The nanobody in this exercise covers a helical surface on a hemerythrin domain-containing protein from Anaeromyxobacter. On that surface, leucine, tryptophan and phenylalanine side chains lie among arginines and acidic residues. All structures and effects described here come from a computer model, and real binding may differ.

Target sequence: MSVEWTRDLALEHEELDHEHALLFARLDAVSALLDTGAPAEIEQAVAALADALVSHLAAEEALMEEAHYPERGRHKSAHELFVADFLRMRAELREEGPTPFVASWLRIRIPEWLRFHIRVNDAPLAAHLARPHPGPQPRPQPRPQPRPQPDDLRPRKRRRRRDGGRPA

Starting nanobody: QVQLVESGGGLVQAGGSLRLSCTASGRTSSIYAMAWFRQAPGKEREFLATVSWSSGATYYMDSVKGRFTISRDKGKNTVYLQMDSLKPEDTAVYYCTAEDLSDATIEYWGQGTQVTVSS

Folding the sequences together gives this model.
């Protein structure tokens, strides 16, 4: 099975890790139904996945609000975009059944998105939650551009305490 | 790997408009979403808006909602930021980013384009 939660996705946050593992288990079950299931069975399994997903994302948002997480707007944007796209896929499933578009979403896009989201967005959140007295958290620094330029050949300085800005 | 090139920055008077473009090249087939950030002098980098590559669904931060519009043209591999009712506070370097789900740890970034709003 290519759809599974793996230990490299562990956030060291018990509730989030558990819920992520359950989401991957549901995705695996849906993927298996695409091979042999009736359209109504697939739709029902996708509805259960949708409920679990929306509930999980809401739980993350609640954690971010409770913690006054500085990056909650960016993190929430990832949720909103994905939910919008998921609903579009689900509407096609209802109207046309498990088309190639729907099947590729369920087998590939959703697992890929979850792995990306866990690593890029959930890991910084879990790190923030683990601090006993959280101060301002530095944002993750982007990678330098792939194409080197004289001014961009070096990693950017961490900017947590500075941009060196002086009001003129 | 993906290369991003922003353009369309420049000098504009307060109340004016600019349209930024960011064109993606290279291995673009796995792009999931593109976004705009900015960084003003002396400030931290600020997320502004994002758009889904497949659906065109959008999300905006409150600081720009109603004034900025993100859109994309899949045929040109380009994301746009239409900026209206510009204020001096919008002066910054603007960066585009692309999320490529095929490598779950990599966001791609452009070089940035300067926007200067004079009062």
């Amino acid at each position: 099975m290519s759809v599974e939660w793996t230990r490299d996705l562990a956030l060291e946050h018990e509730e989030l890790d558990h819920e992520h593992a359950l989401l991957f288990a549901r995705l695996d079950a849906v993927s298996a139904l695409l091979d042999t299931g009736a359209p109504a069975e697939i739709e029902q399994a996708v509805a259960a996945l949708a409920d679990a997903l929306v509930s999980h994302l809401a739980a993350e948002e609640a954690l971010m609000e409770e913690a006054h997480y500085p990056e909650r707007g960016r993190h929430k944007s990832a949720h909103e975009l994905f939910v919008a796209d998921f609903l579009r896929m689900r509407a096609e499933l209802r109207e046309e059944g498990p088309t190639p578009f729907v099947a590729s979403w369920l087998r590939i896009r959703i697992p890929e998105w979850l792995r990306f989201h866990i690593r890029v967005n959930d890991a910084p959140l879990a790190a923030h939650l683990a601090r006993p007295h959280p101060g301002p958290q530095p944002r993750p620094q982007p990678r330098p551009q792939p194409r080197p330029q004289p001014d961009d050949l070096r990693p950017r300085k961490r900017r947590r305490r500075r941009d060196g800005g002086r009001p003129a | 790997q993906v290369q991003l090139v922003e353009s369309g920055g420049g000098l504009v008077q307060a109340g004016g408009s600019l349209r930024l473009s960011c064109t993606a090249s290279g291995r673009t087939s796995s792009i999931y979403a593109m976004a705009w950030f900015r960084q003003a002098p002396g400030k931290e980098r600020e997320f502004l808006a994002t758009v889904s590559w497949s659906s065109g669904a959008t999300y905006y931060m409150d600081s720009v909602k109603g004034r900025f519009t993100i859109s994309r043209d899949k045929g040109k591999n380009t994301v746009y930021l239409q900026m209206d009712s510009l204020k001096p506070e919008d002066t910054a370097v603007y960066y585009c980013t692309a999320e490529d789900l095929s490598d779950a740890t990599i966001e791609y970034w452009g070089q940035g384009t300067q926007v200067t709003v004079s009062s």

Residues are numbered sequentially along each chain, without an antibody numbering scheme. The nanobody meets the target through its CDR loops and part of its framework. Each candidate carries one mutation and is compared with the reference, the best design so far.

## Candidate 1: a charge in CDR3

The binder's E107 forms a salt bridge with the target's R74. Does E to V at position 107 improve, impair or maintain binding?

It likely impairs binding severely, and the model finds no reliable placement for the nanobody. Valine is short and uncharged, so it cannot pair with arginine. That pairing probably helps anchor the complex.

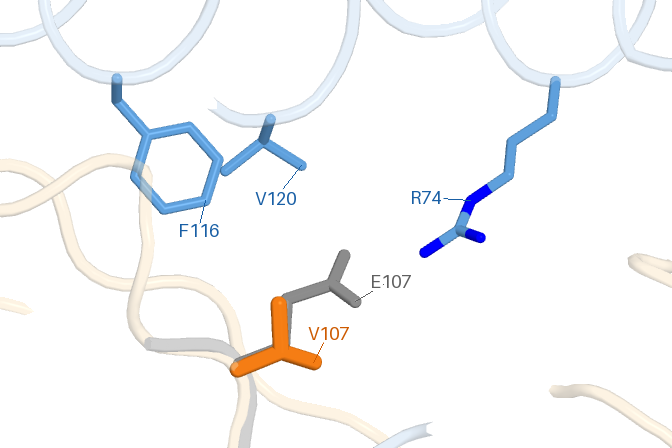
E to V at position 107 on the reference pose, with the old side chain in gray, the new one in orange and target R74, F116 and V120 in blue. Dashes in these pictures mark polar contacts in a single prediction; some don't hold up in repeat predictions, and the text doesn't count them.

## Candidate 2: a ring at 101

The binder's L101, in CDR3, rests against target R109, E112, W113 and F116. Would L to F at position 101 make a stronger or a weaker binder?

Much weaker, the prediction suggests. The phenylalanine still reaches R109, W113 and F116, but it loses E112 and the nanobody shifts. A flat, bulky ring may fit this spot poorly, even with aromatic neighbors.

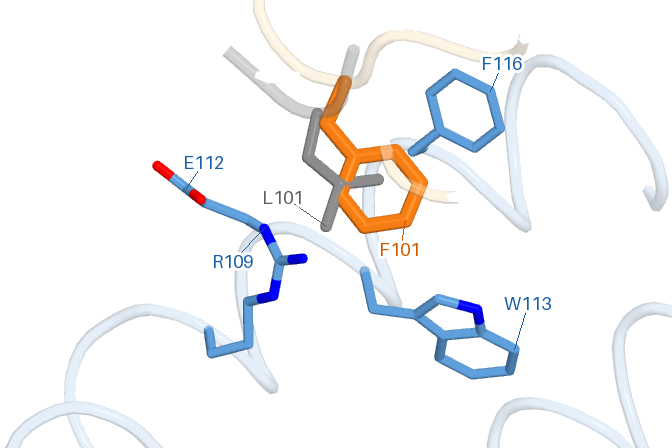
L to F at position 101, with target R109, E112, W113 and F116.

## Candidate 3: an isomer at 101

The reference still has leucine against target R109, E112, W113 and F116. How does the variant with L to I at position 101 compare?

It is predicted to bind far more weakly. The pose moves, and isoleucine keeps W113 and F116 while losing R109 and E112. The two side chains have the same atoms, but isoleucine branches nearer the backbone, so shape seems to matter beyond hydrophobicity.

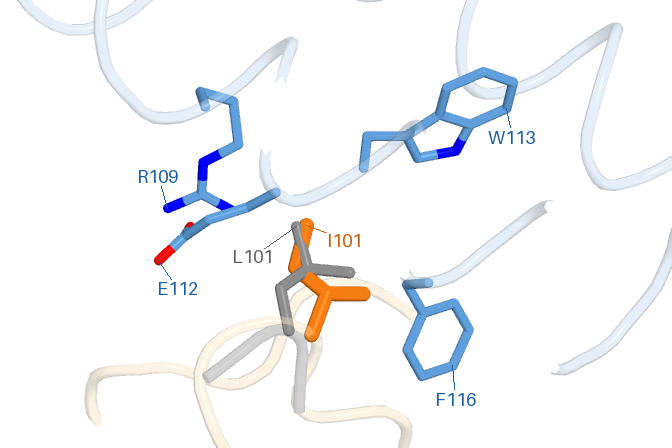
L to I at position 101, with target R109, E112, W113 and F116.

## Candidate 4: a ring at 52

In CDR2, the binder's S52 touches target L81 and hydrogen bonds to D85. What does S to F at position 52 do to affinity?

It lowers predicted affinity sharply. The nanobody adopts another pose, with F52 against target A21 and A25, outside the original patch. The ring cannot make serine's hydrogen bond and is probably too large for its place.

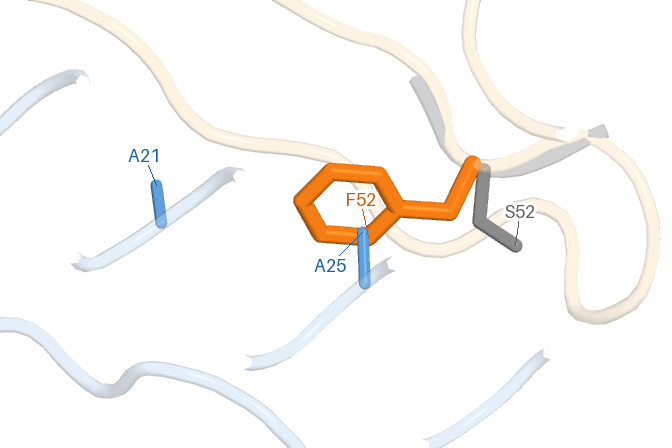
S to F at position 52, with the old binder laid onto the variant's pose beside target A21 and A25.

## Candidate 5: position 99

The binder's E99, in CDR3, lies against target F116. Is E to I at position 99 likely to help, hurt or make no difference?

It likely hurts a great deal, and no dependable pose emerges. A hydrophobic residue might look like a natural partner for phenylalanine, so that contact alone does not explain the loss. Glutamate's charge or reach may matter on this arginine-bearing surface.

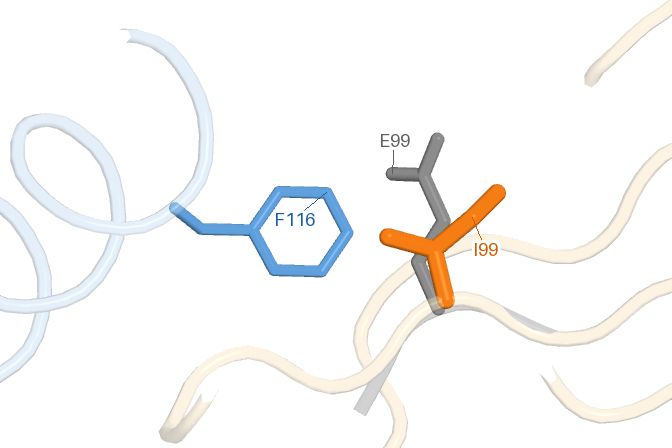
E to I at position 99 on the reference pose, with target F116.

## Candidate 6: position 50

The binder's T50, in CDR2, sits against target L81. Would T to W at position 50 strengthen or weaken binding?

In the model, it weakens binding greatly. The nanobody docks differently, and W50 meets target L22 and A25. There is probably no room for tryptophan where the small threonine meets L81.

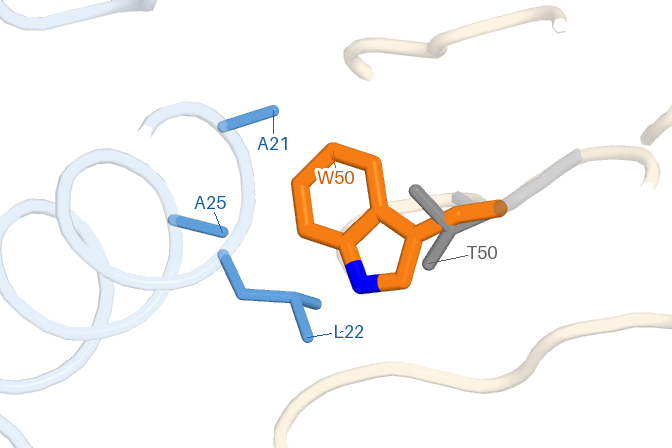
T to W at position 50, with the old binder laid onto the variant's pose beside target A21, L22 and A25.

## Candidate 7: position 104

The binder's A104, in CDR3, contacts target F116. How does binding compare after A to I at position 104?

It is expected to be far weaker than in the reference. The nanobody settles elsewhere, with I104 against target A48, D51 and A52. The larger, branched side chain may crowd the interface or disturb the shape of the loop.

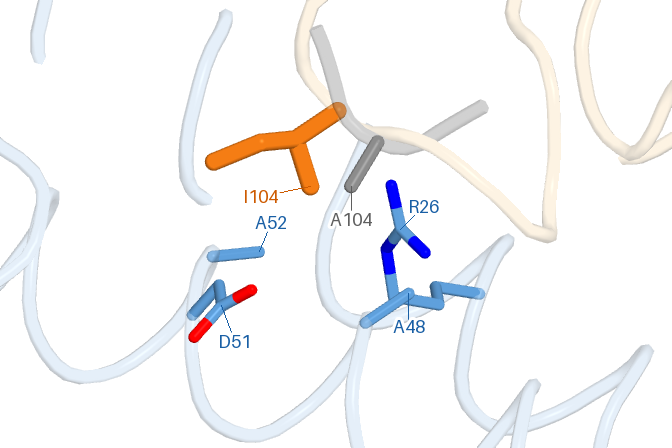
A to I at position 104, with the old binder laid onto the variant's pose beside target R26, A48, D51 and A52.

## Candidate 8: a flexible chain at 101

Back at the binder's L101, the partners are target R109, E112, W113 and F116. What happens to affinity with L to M at position 101?

Computed affinity falls, though less than with phenylalanine or isoleucine. Methionine holds E112 and F116 but gives up R109 and W113, and in the shifted pose the binder's Y59 gains target K76. Flexibility may let methionine adapt in part, without reproducing leucine's fit.

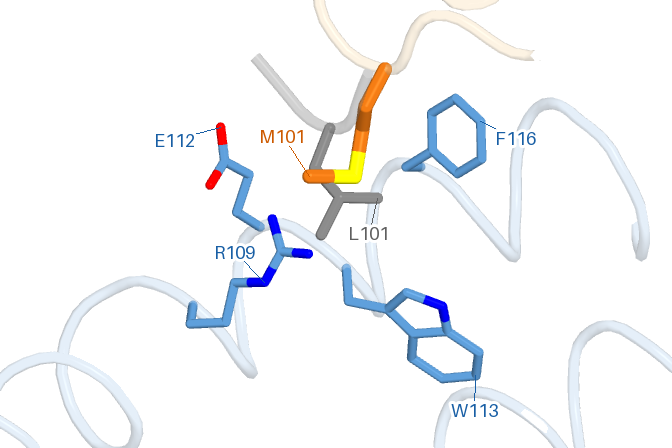
L to M at position 101, with target R109, E112, W113 and F116.

## Candidate 9: a charge at 32

In CDR1, the binder's Y32 leans on target R109 and W113. Does Y to K at position 32 improve, impair or maintain binding?

It likely impairs binding badly, leaving the model without a convincing complex. Lysine removes the ring that lies against W113 and would bring a positive charge near R109. Either change could be responsible.

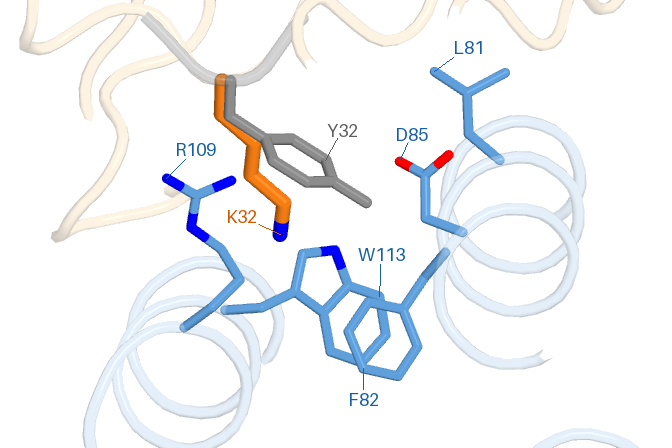
Y to K at position 32 on the reference pose, with target L81, F82, D85, R109 and W113.

## Candidate 10: an aliphatic chain at 52

The binder's S52 contacts target L81 and shares a hydrogen bond with D85. Would S to L at position 52 give a stronger or a weaker candidate?

A much weaker one, by prediction, with no trustworthy pose. Like phenylalanine, leucine adds bulk and removes the hydroxyl. Together these mutations suggest a need for a small, polar residue, although they do not separate size from hydrogen bonding.

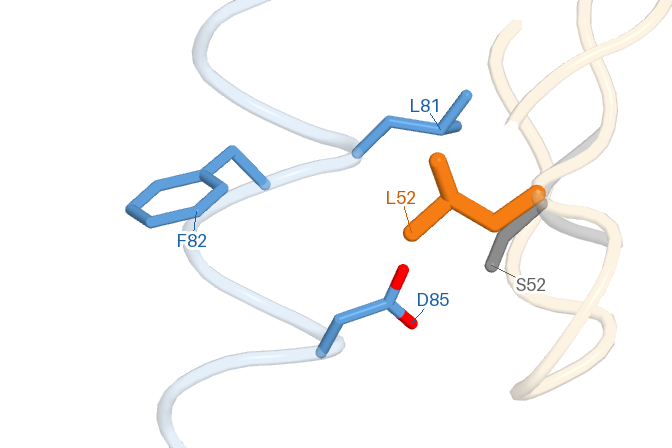
S to L at position 52 on the reference pose, with target L81, F82 and D85.

## Candidate 11: position 106

The binder's I106, in CDR3, only grazes target F116. How does the variant with I to D at position 106 bind, relative to the reference?

It is predicted to bind more tightly, and it becomes the new reference. D106 forms a salt bridge with target R147. The pose also adjusts, bringing the binder's F47 against target G73 and its Y59 against K76.

Trading a little-used hydrophobic side chain for an acid plausibly suits an arginine-rich target. However, R147 lies in a proline- and arginine-rich tail that is probably flexible, so this particular bridge deserves caution.

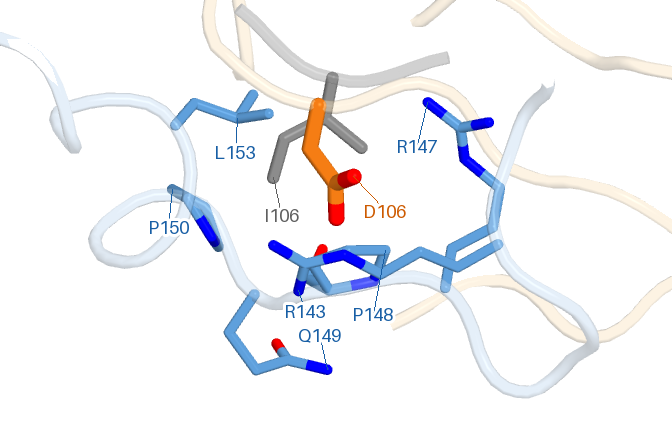
I to D at position 106, with target R143, R147, P148, Q149, P150 and L153.

## Candidate 12: a charge at 101

With D106 carried forward, the binder's L101 still nestles among target R109, E112, W113 and F116. What does L to R at position 101 do to affinity?

It lowers modelled affinity steeply, and the nanobody has no clear placement. Arginine could in principle pair with E112, but it is long and would bring positive charge close to R109. As with the other replacements, the loss of leucine's compact fit is a likely cause.

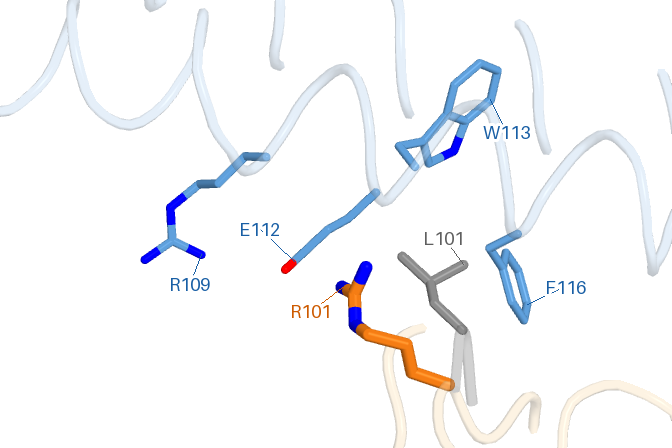
L to R at position 101, with target R109, E112, W113 and F116.

## Candidate 13: position 54

In CDR2, the binder's S54 makes only glancing contact with target D85. Is S to F at position 54 likely to help, hurt or make no difference?

It likely helps, and this candidate becomes the reference, carrying both D106 and F54. The new ring lies against target D85, R88, F101 and W105. As the pose shifts, the binder's Y32 also gains a hydrogen bond to target W113.

The gain probably comes from covering an aromatic patch that serine leaves unused. Compare position 52, where the same mutation displaces a serine that already has a close partner.

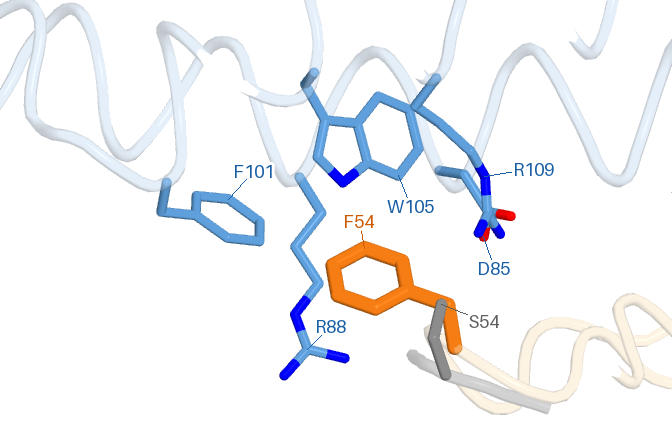
S to F at position 54, with target D85, R88, F101, W105 and R109.

## Candidate 14: the hydroxyl at 32

The binder's Y32 now both rests on target W113 and hydrogen bonds to it. Would Y to F at position 32 make binding stronger or weaker?

Neither: it seems about equivalent in the model, and the reference keeps its tyrosine. F32 stays against W113 in a shifted pose, without the hydrogen bond. Taken with the lysine result, this suggests that the ring matters more than the hydroxyl.

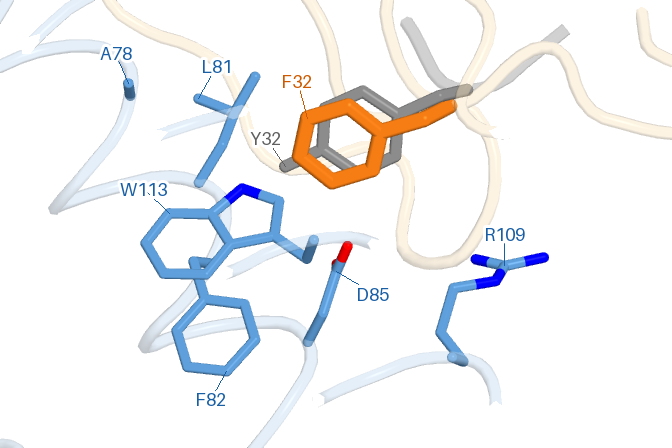
Y to F at position 32, with target A78, L81, F82, D85, R109 and W113.

## Candidate 15: position 103

The binder's D103, in CDR3, just brushes target F116. How does binding compare after D to E at position 103?

It is predicted to be much the same, so the reference stands. The pose moves, but E103 also makes little contact with F116. Lengthening a peripheral side chain while keeping its charge apparently changes little.

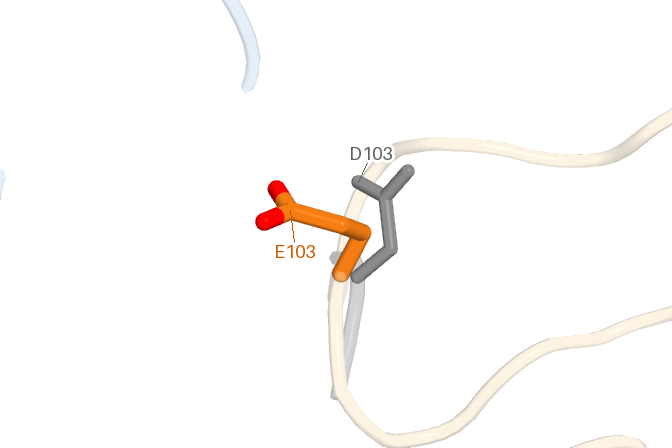
D to E at position 103, with the old binder laid onto the variant's pose.

## What this target wants

The best design is candidate 13, which combines I to D at position 106 with S to F at position 54. It is predicted to bind far better than the starting nanobody, and the model is confident of its interface.

Final nanobody: QVQLVESGGGLVQAGGSLRLSCTASGRTSSIYAMAWFRQAPGKEREFLATVSWFSGATYYMDSVKGRFTISRDKGKNTVYLQMDSLKPEDTAVYYCTAEDLSDATDEYWGQGTQVTVSS

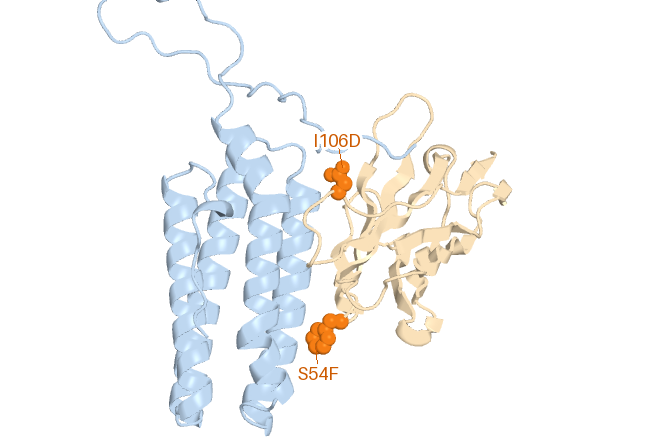
The whole final complex, with the target in pale blue, the binder in pale orange and the side chains that differ from the start as orange spheres.

The predictions favor specific hydrophobic shapes against the target's aromatic residues. Binder position 101 prefers leucine, against R109, E112, W113 and F116, over every alternative tried. Position 32 takes tyrosine or phenylalanine against W113, and position 54 benefits from a phenylalanine reaching R88, F101 and W105.

They also favor acids in CDR3. In the final model, the binder's E99 and E107 both form salt bridges with target R74. Aspartate is preferred to isoleucine at 106, although its bridge to R147 is absent from that model, leaving the reason uncertain. Position 103 accepts either acid.

Small residues appear best at binder positions 50, 52 and 104. T50 and S52 meet target L81, S52 and S55 hydrogen bond to D85, and A104 ends up against R119. The binder's F37, F47, Y59 and M61 cover the target stretch from G73 to E80, but these positions and S55 remain untested.

The predictions argue against bulk at 50, 52 or 104, hydrophobic replacements for E99 or E107, and positive charge at 32 or 101. They favor preserving the established contacts and seeking gains at positions that make little contact to begin with.